The surface that this nanobody covers on GrlR, a negative regulator of type III secretion from Alcaligenaceae, consists mostly of β-strands, together with a short loop. All structures and effects described here come from computational assessment of the interface, and none from experiment.

Target sequence: MDNGFYATVIADSKAHAGVTVVEDNKVRGGDAHYLYSGTIQANGSDEIVANLKIKAYTAVDQSFGTDENSFELSLMGSKTETGFRLTGYSPSGREIVIDARKIANIDLGF

Starting nanobody: EVQLLESGGGEVQPGGSLRLSCAASGFTFSSHKMSWYRQAPGKQREWVSVIPKNGFPFYAESVKGRFTISRDNAKNTLYLQMSSLRAEDTAVYYCAKKKYDDDESDDEGDYYWGQGTLVTVKP

Modelled complex:
Amino acid sequence: MDNGFYATVIADSKAHAGVTVVEDNKVRGGDAHYLYSGTIQANGSDEIVANLKIKAYTAVDQSFGTDENSFELSLMGSKTETGFRLTGYSPSGREIVIDARKIANIDLGF
Amino acid sequence: EVQLLESGGGEVQPGGSLRLSCAASGFTFSSHKMSWYRQAPGKQREWVSVIPKNGFPFYAESVKGRFTISRDNAKNTLYLQMSSLRAEDTAVYYCAKKKYDDDESDDEGDYYWGQGTLVTVKP
Repeated sequence: MDNGFYATVIADSKAHAGVTVVEDNKVRGGDAHYLYSGTIQANGSDEIVANLKIKAYTAVDQSFGTDENSFELSLMGSKTETGFRLTGYSPSGREIVIDARKIANIDLGF
Repeated sequence: EVQLLESGGGEVQPGGSLRLSCAASGFTFSSHKMSWYRQAPGKQREWVSVIPKNGFPFYAESVKGRFTISRDNAKNTLYLQMSSLRAEDTAVYYCAKKKYDDDESDDEGDYYWGQGTLVTVKP
């Protein structure tokens, strides 16, 4: 996966835009309610596999279809022209789509 | 008419294995994601696993590494291979198909359900 800063949007949530750093197949980031950490890697062509730990640091808002404060997601998806799109399922079985767009190199270069 | 018929339940000892099957009819099986749910006595029905049409499986954390969902589109059959069974896996297991794939609601009324198959893991 290309290292960089990514603007991320989580499905069903206009309020869940966040920023995520991808560096050496590791993911770190968050939005207004949740922290994200885990791994992301390409499996050959355009297929991407990710495994994330998700932890609330504010009130849980149902973005992931669960009241759990901490949980894990396994996600699968593909590269897009500007980043990647991932699909996974919350602890309750709700489909979660994450769209990410690369917005900067890992070193901001100024 | 959508029909889902589960089979393969039974009694097992802790650490044992079972394979559940769900025979599906009344829809184009290969075009839809398929799910397993379970309901233990006195508890709400909970999600166990889903397999989308592309075949990439997803699991609830409580069963990951122990259960394997699969599908045979030629036989219109959904499977759940259960291993390393524990007492907390005792439940009626249901095959489920969402009525409308793009429906954001996840209520019981949004699914077609089978009759269920009982899995009992003895203490």

Numbering is sequential along each chain and follows no antibody scheme. Initially, binder W47, V50 and F58 gather around target Y89, and binder F56 lies against target M76. Each variant is made from and compared with the reference, the best design so far, and its replacements are kept only if it improves on that design.

P52M/F58R/D106N is a much poorer predicted binder than the starting design and cannot be placed reliably on the target. In CDR2, F58 had covered target S74, L75, G88 and Y89, a patch that probably suits a ring better than a charged arginine, although the other replacements may contribute.

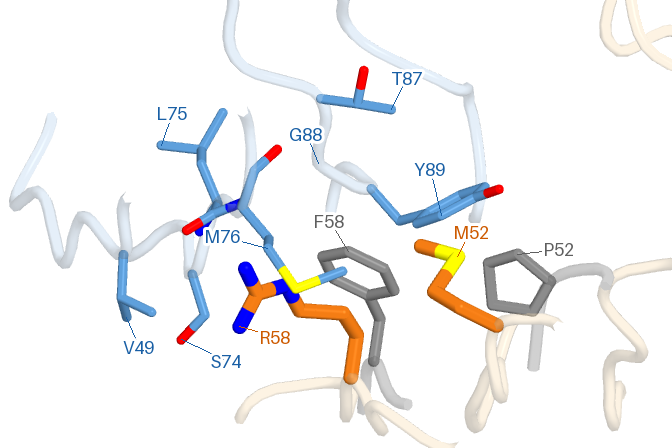
F58R and P52M near target L75, M76 and Y89, with old side chains gray, new ones orange and target residues blue. Each close-up shows one of several predicted models, with close polar atoms joined by dashes; the text follows the consensus of the predictions, so the two can differ.

P52L/F56W/E104P is expected to be a much stronger binder and becomes the reference. L52 rests against target Y89, which proline only grazed. W56 keeps the contact with target M76, extends to G77 and hydrogen-bonds to E47, as an indole NH can and a phenyl ring cannot. Binder F58 also gains contact with M76. In CDR3, P104 removes a negative charge from beside target D12. Fuller packing and less repulsion plausibly both help, but their shares cannot be separated.

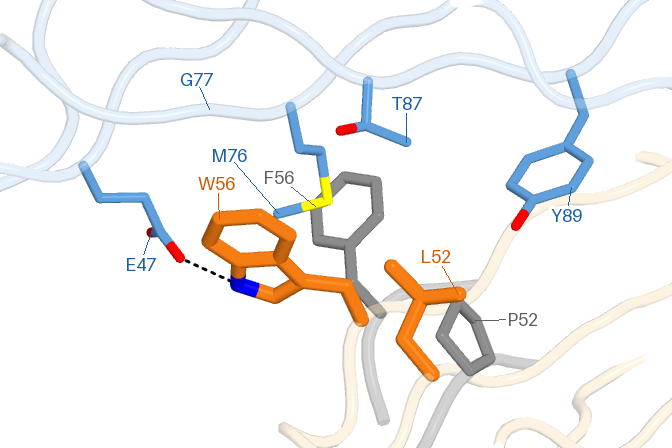
F56W and P52L with target E47, M76, G77 and Y89.

K33N/W56F gives a far poorer predicted binder. In CDR1, K33 had formed a salt bridge with target E95, whereas the shorter, neutral asparagine only brushes Y89. F56 contacts target V49 and M76 but gives up G77 and the bond to E47, and binder K64 loses its hydrogen bond to target S74. These missing polar links probably account for much of the decline.

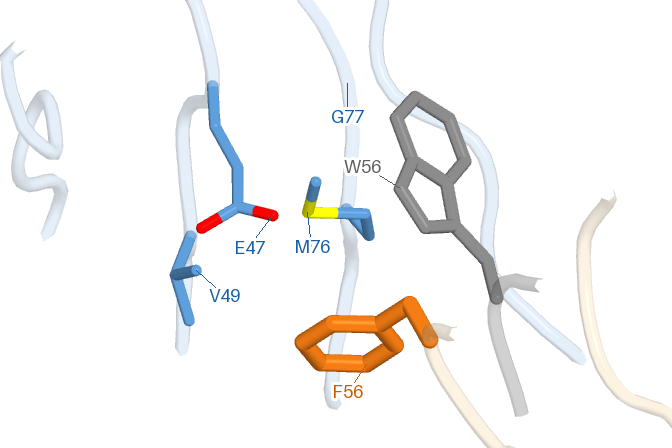
W56F beside target E47, V49, M76 and G77.

With L52S/W56M/D106T, the nanobody is expected to be a weaker binder. The small serine loses target Y89, and methionine retains only target M76 among the tryptophan's partners. T106 settles against target G93 and R94, and binder P104 against R94, apparently without making up for the losses in CDR2.

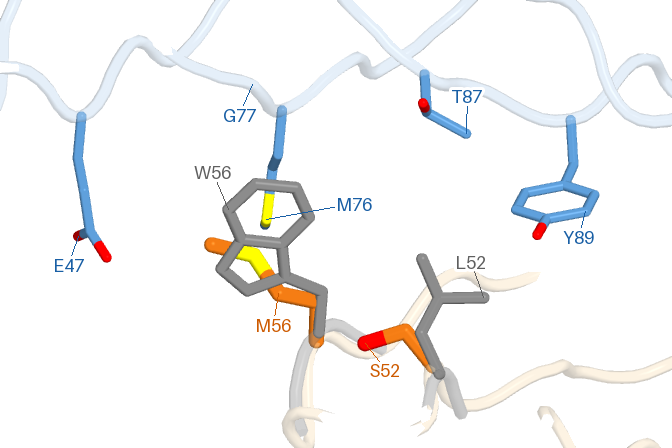
W56M and L52S with target E47, M76, G77 and Y89.

D106P/G109E is a better predicted binder, and both replacements pass into the reference. Where D106 only skimmed target S92 and G93, P106 fits against both and against R94. Binder P104 now contacts target E95 and forms a backbone-to-backbone hydrogen bond with it, although binder W47 loses target S92. Proline may hold CDR3 in a shape that matches this strand. Position 109 makes no lasting contact before or after, but an indirect effect remains possible.

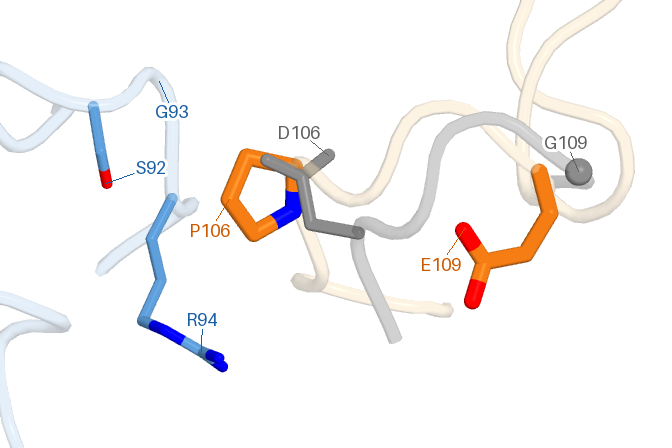
D106P and G109E, shown with target S92, G93 and R94.

Against this new reference, F58V/P104N is a far poorer predicted binder, with no dependable bound arrangement. Valine is probably too short to span target L75, M76, T87, G88 and Y89 as F58 does, and asparagine lacks the ring that restrains the backbone beside target E95.

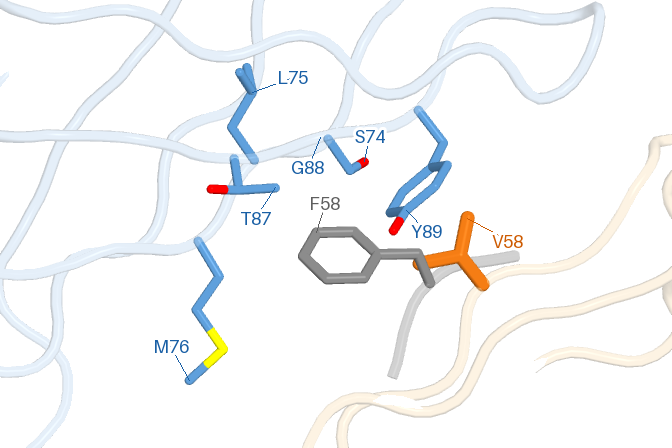
F58V facing target L75, M76, T87, G88 and Y89.

W56L/S105I/Y111F is expected to be a much weaker binder. L56 reaches target M76 but neither E47 nor G77, and binder P106 loses target S92. Position 105 still only grazes target R94, while position 111 gives up a marginal contact with G93, so the missing indole seems the likeliest cause.

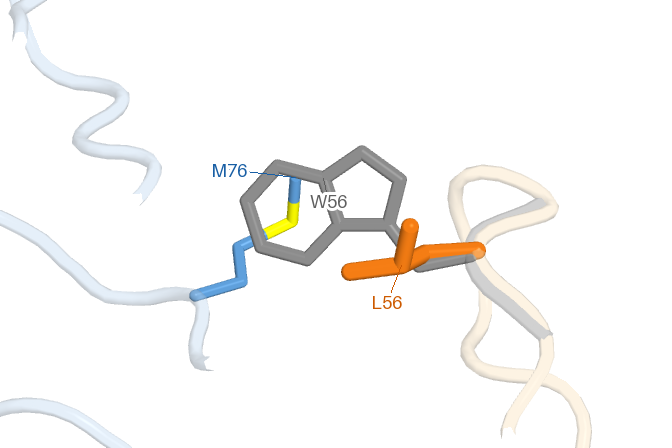
W56L beside target M76, with the earlier binder laid onto the new pose.

F58G/S105G/Y111W yields a much poorer predicted binder whose position on the target is uncertain. S105 and Y111 had been peripheral, whereas glycine at 58 removes a central side chain altogether, presumably leaving a gap over target G88 and Y89.

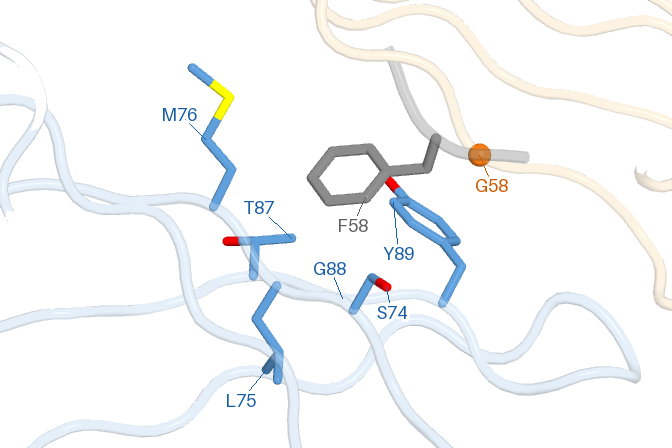
F58G with target L75, M76, G88 and Y89.

L52M/W56L/S105W is also a far poorer predicted binder, and no convincing complex emerges. Leucine cannot supply the hydrogen bond from W56 to target E47. A more flexible side chain at target Y89 and added bulk near R94 may compound that loss.

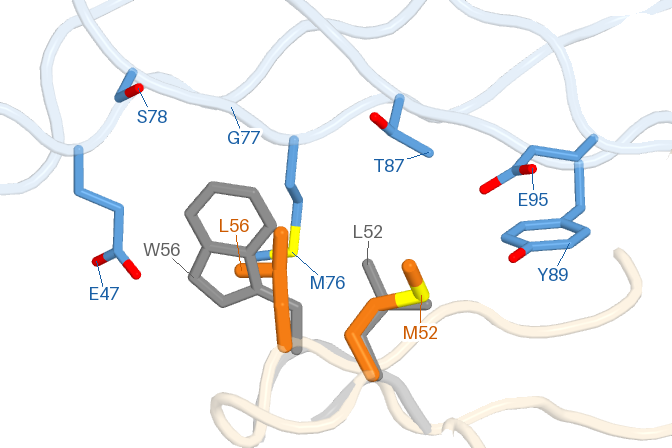
W56L and L52M near target E47, M76, G77 and Y89.

The variant F58W/P104L/P106L is expected to be a much weaker binder. W58 keeps most of the ring's contacts and adds hydrogen bonds to target S74, but binder W56 no longer lies against target E47 and G77, touching V49 instead. L104 loses the backbone bond to target E95, and L106 retains R94 without S92 or G93. The new hydrogen bonds seem not to repay the looser fit elsewhere.

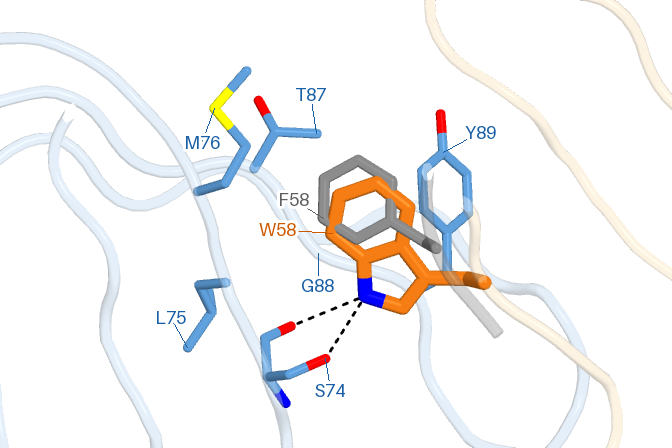
F58W among target S74, L75, M76, G88 and Y89.

F58H/P104D makes a much poorer predicted binder, with no reliable placement. Histidine offers a smaller, more polar ring to the patch around target M76 and Y89, and aspartate would bring a negative charge toward target E95. Either could be responsible.

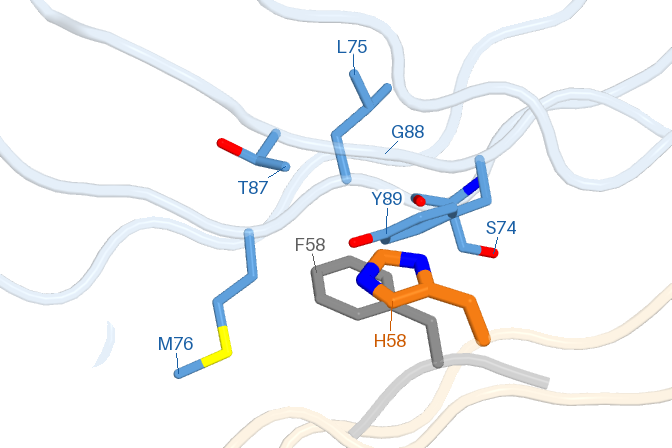
F58H opposite target L75, M76, T87 and Y89.

K33N/P104F/P106D is a poorer predicted binder. F104 spreads over target D12, E95 and V97, and D106 forms a salt bridge with target R94 while losing S92 and G93. However, target E95 loses both its backbone bond to position 104 and its salt bridge to K33, whose hydrogen bond to target Y89 also disappears. The lost interactions appear to be worth more than the new ones.

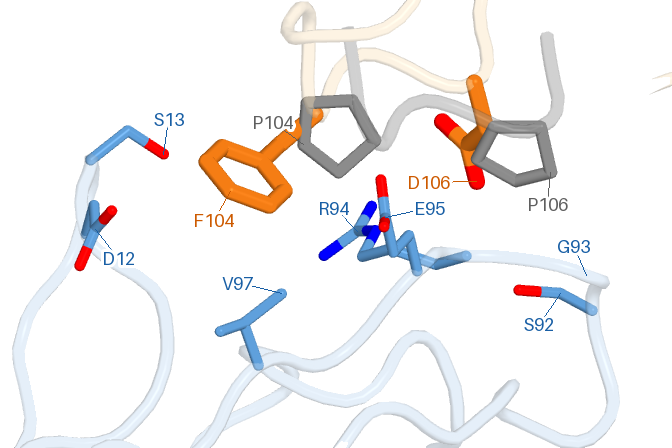
P104F and P106D with target D12, R94, E95 and V97.

For W56K/F58L/P104K, the expectation is a far weaker binder, and its pose is unresolved. Lysines might seem suited to target E47 and E95, but any attraction probably cannot replace the broad aromatic cover that W56 and F58 give the strands.

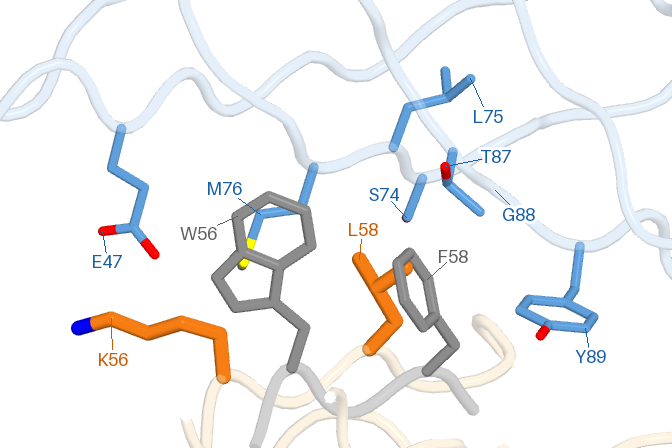
F58L and W56K near target E47, M76 and Y89.

W56I/F58Y is a much poorer predicted binder and likewise lacks a trustworthy pose. Isoleucine has no side-chain donor for target E47, and the tyrosine hydroxyl may be hard to accommodate against the strands. Because the replacements come together, tolerance of tyrosine alone is unknown.

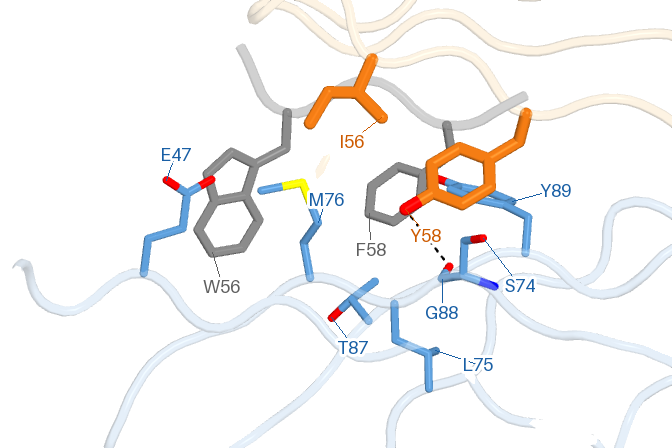
F58Y and W56I with target E47, S74, M76 and Y89.

V50Y/P57R/S105E is expected to be a far weaker binder, with no well-defined complex. V50 had fitted against target Y89, where tyrosine may crowd its neighbors. P57 only brushed target M76 but may help orient binder W56 and F58, and the faint contact of S105 with target R94 explains little.

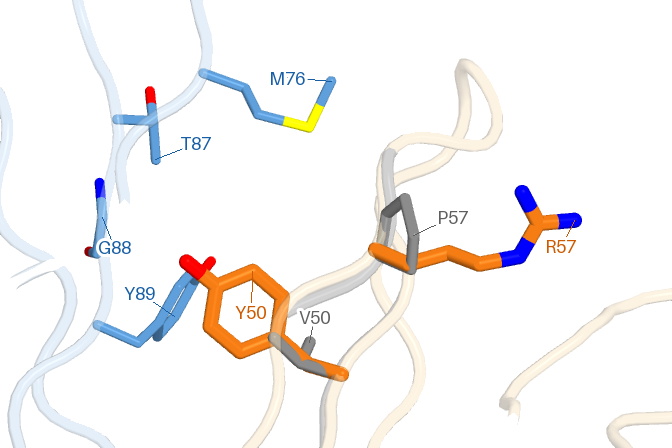
V50Y and P57R near target M76 and Y89, with the variant laid onto the earlier design's pose.

F58M/P104D produces a much poorer predicted binder that cannot be positioned with confidence. Methionine is hydrophobic but lacks the flat, rigid face that F58 presents to the target. Aspartate near target E95 is again an alternative explanation.

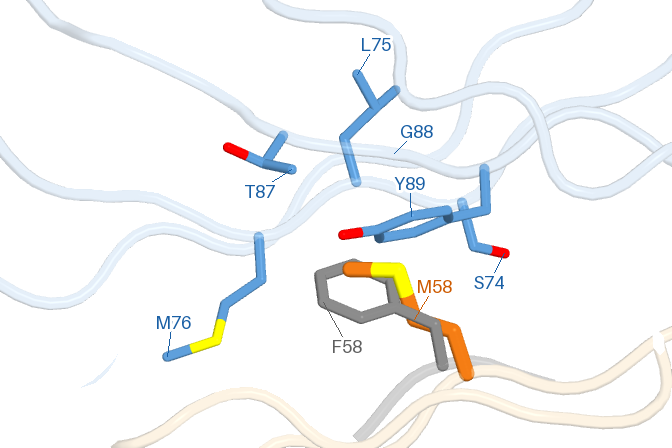
F58M beside target L75, M76, G88 and Y89.

P106W/Y111S is expected to be a weaker binder. Despite its size, W106 contacts only target R94, leaving S92 and G93, and S111 makes no persistent contact. The unchanged binder P104 loses both its packing and its backbone bond with target E95, consistent with P106 helping to position the loop.

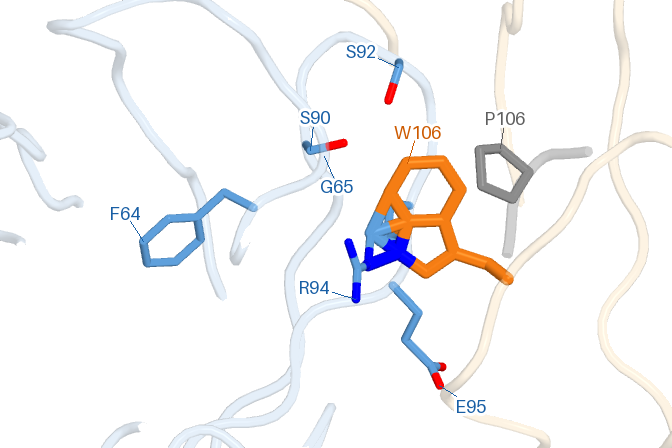
P106W near target S92, R94 and E95, with the earlier binder laid onto the new pose.

K33R/P104L/Y111F is a poorer predicted binder. Arginine preserves the lysine's bonds to target Y89 and E95, but L104 touches E95 without the backbone bond. Binder P106 slips from target S92 and G93, and F111 loses the light contact with G93. The cost therefore seems to lie in CDR3.

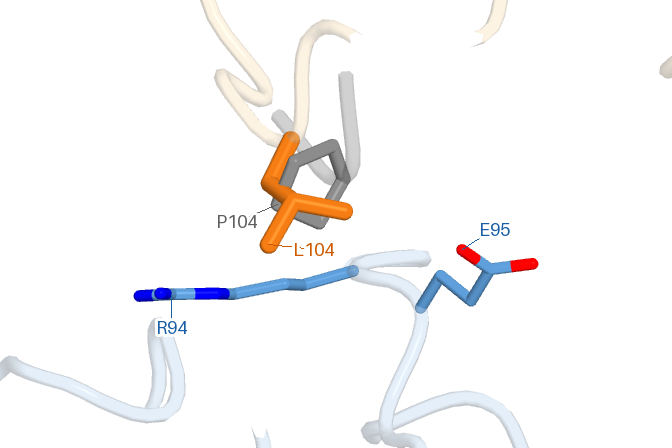
P104L beside target R94 and E95.

The best design overall carries P52L/F56W/E104P/D106P/G109E. It is expected to be a much stronger binder than the starting nanobody, and its interface is predicted with moderate confidence.

Final sequence: EVQLLESGGGEVQPGGSLRLSCAASGFTFSSHKMSWYRQAPGKQREWVSVILKNGWPFYAESVKGRFTISRDNAKNTLYLQMSSLRAEDTAVYYCAKKKYDDDPSPDEEDYYWGQGTLVTVKP

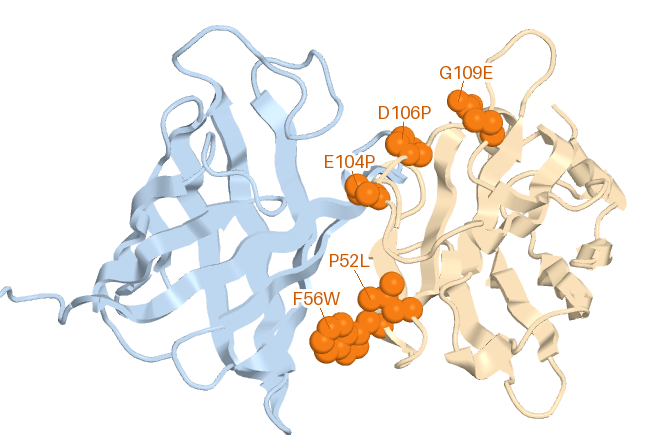
The whole final complex, with the target pale blue, the binder pale orange and side chains that differ from the start as orange spheres.

On this target, the predictions favor a hydrophobic cluster of binder W47, V50, L52 and F58 around target Y89, extended by a tryptophan at 56 that covers target M76 and G77 and hydrogen-bonds to E47. They also favor a positive side chain at binder position 33 to pair with target E95, and prolines at 104 and 106, which lie along target S92 to E95. E109 has no evident role at the interface. Although no replacement is tested alone, the predictions argue against exchanging F58 or W56, shrinking L52, enlarging V50, neutralizing K33, placing an acid at 104, or trading either CDR3 proline for a bulkier side chain.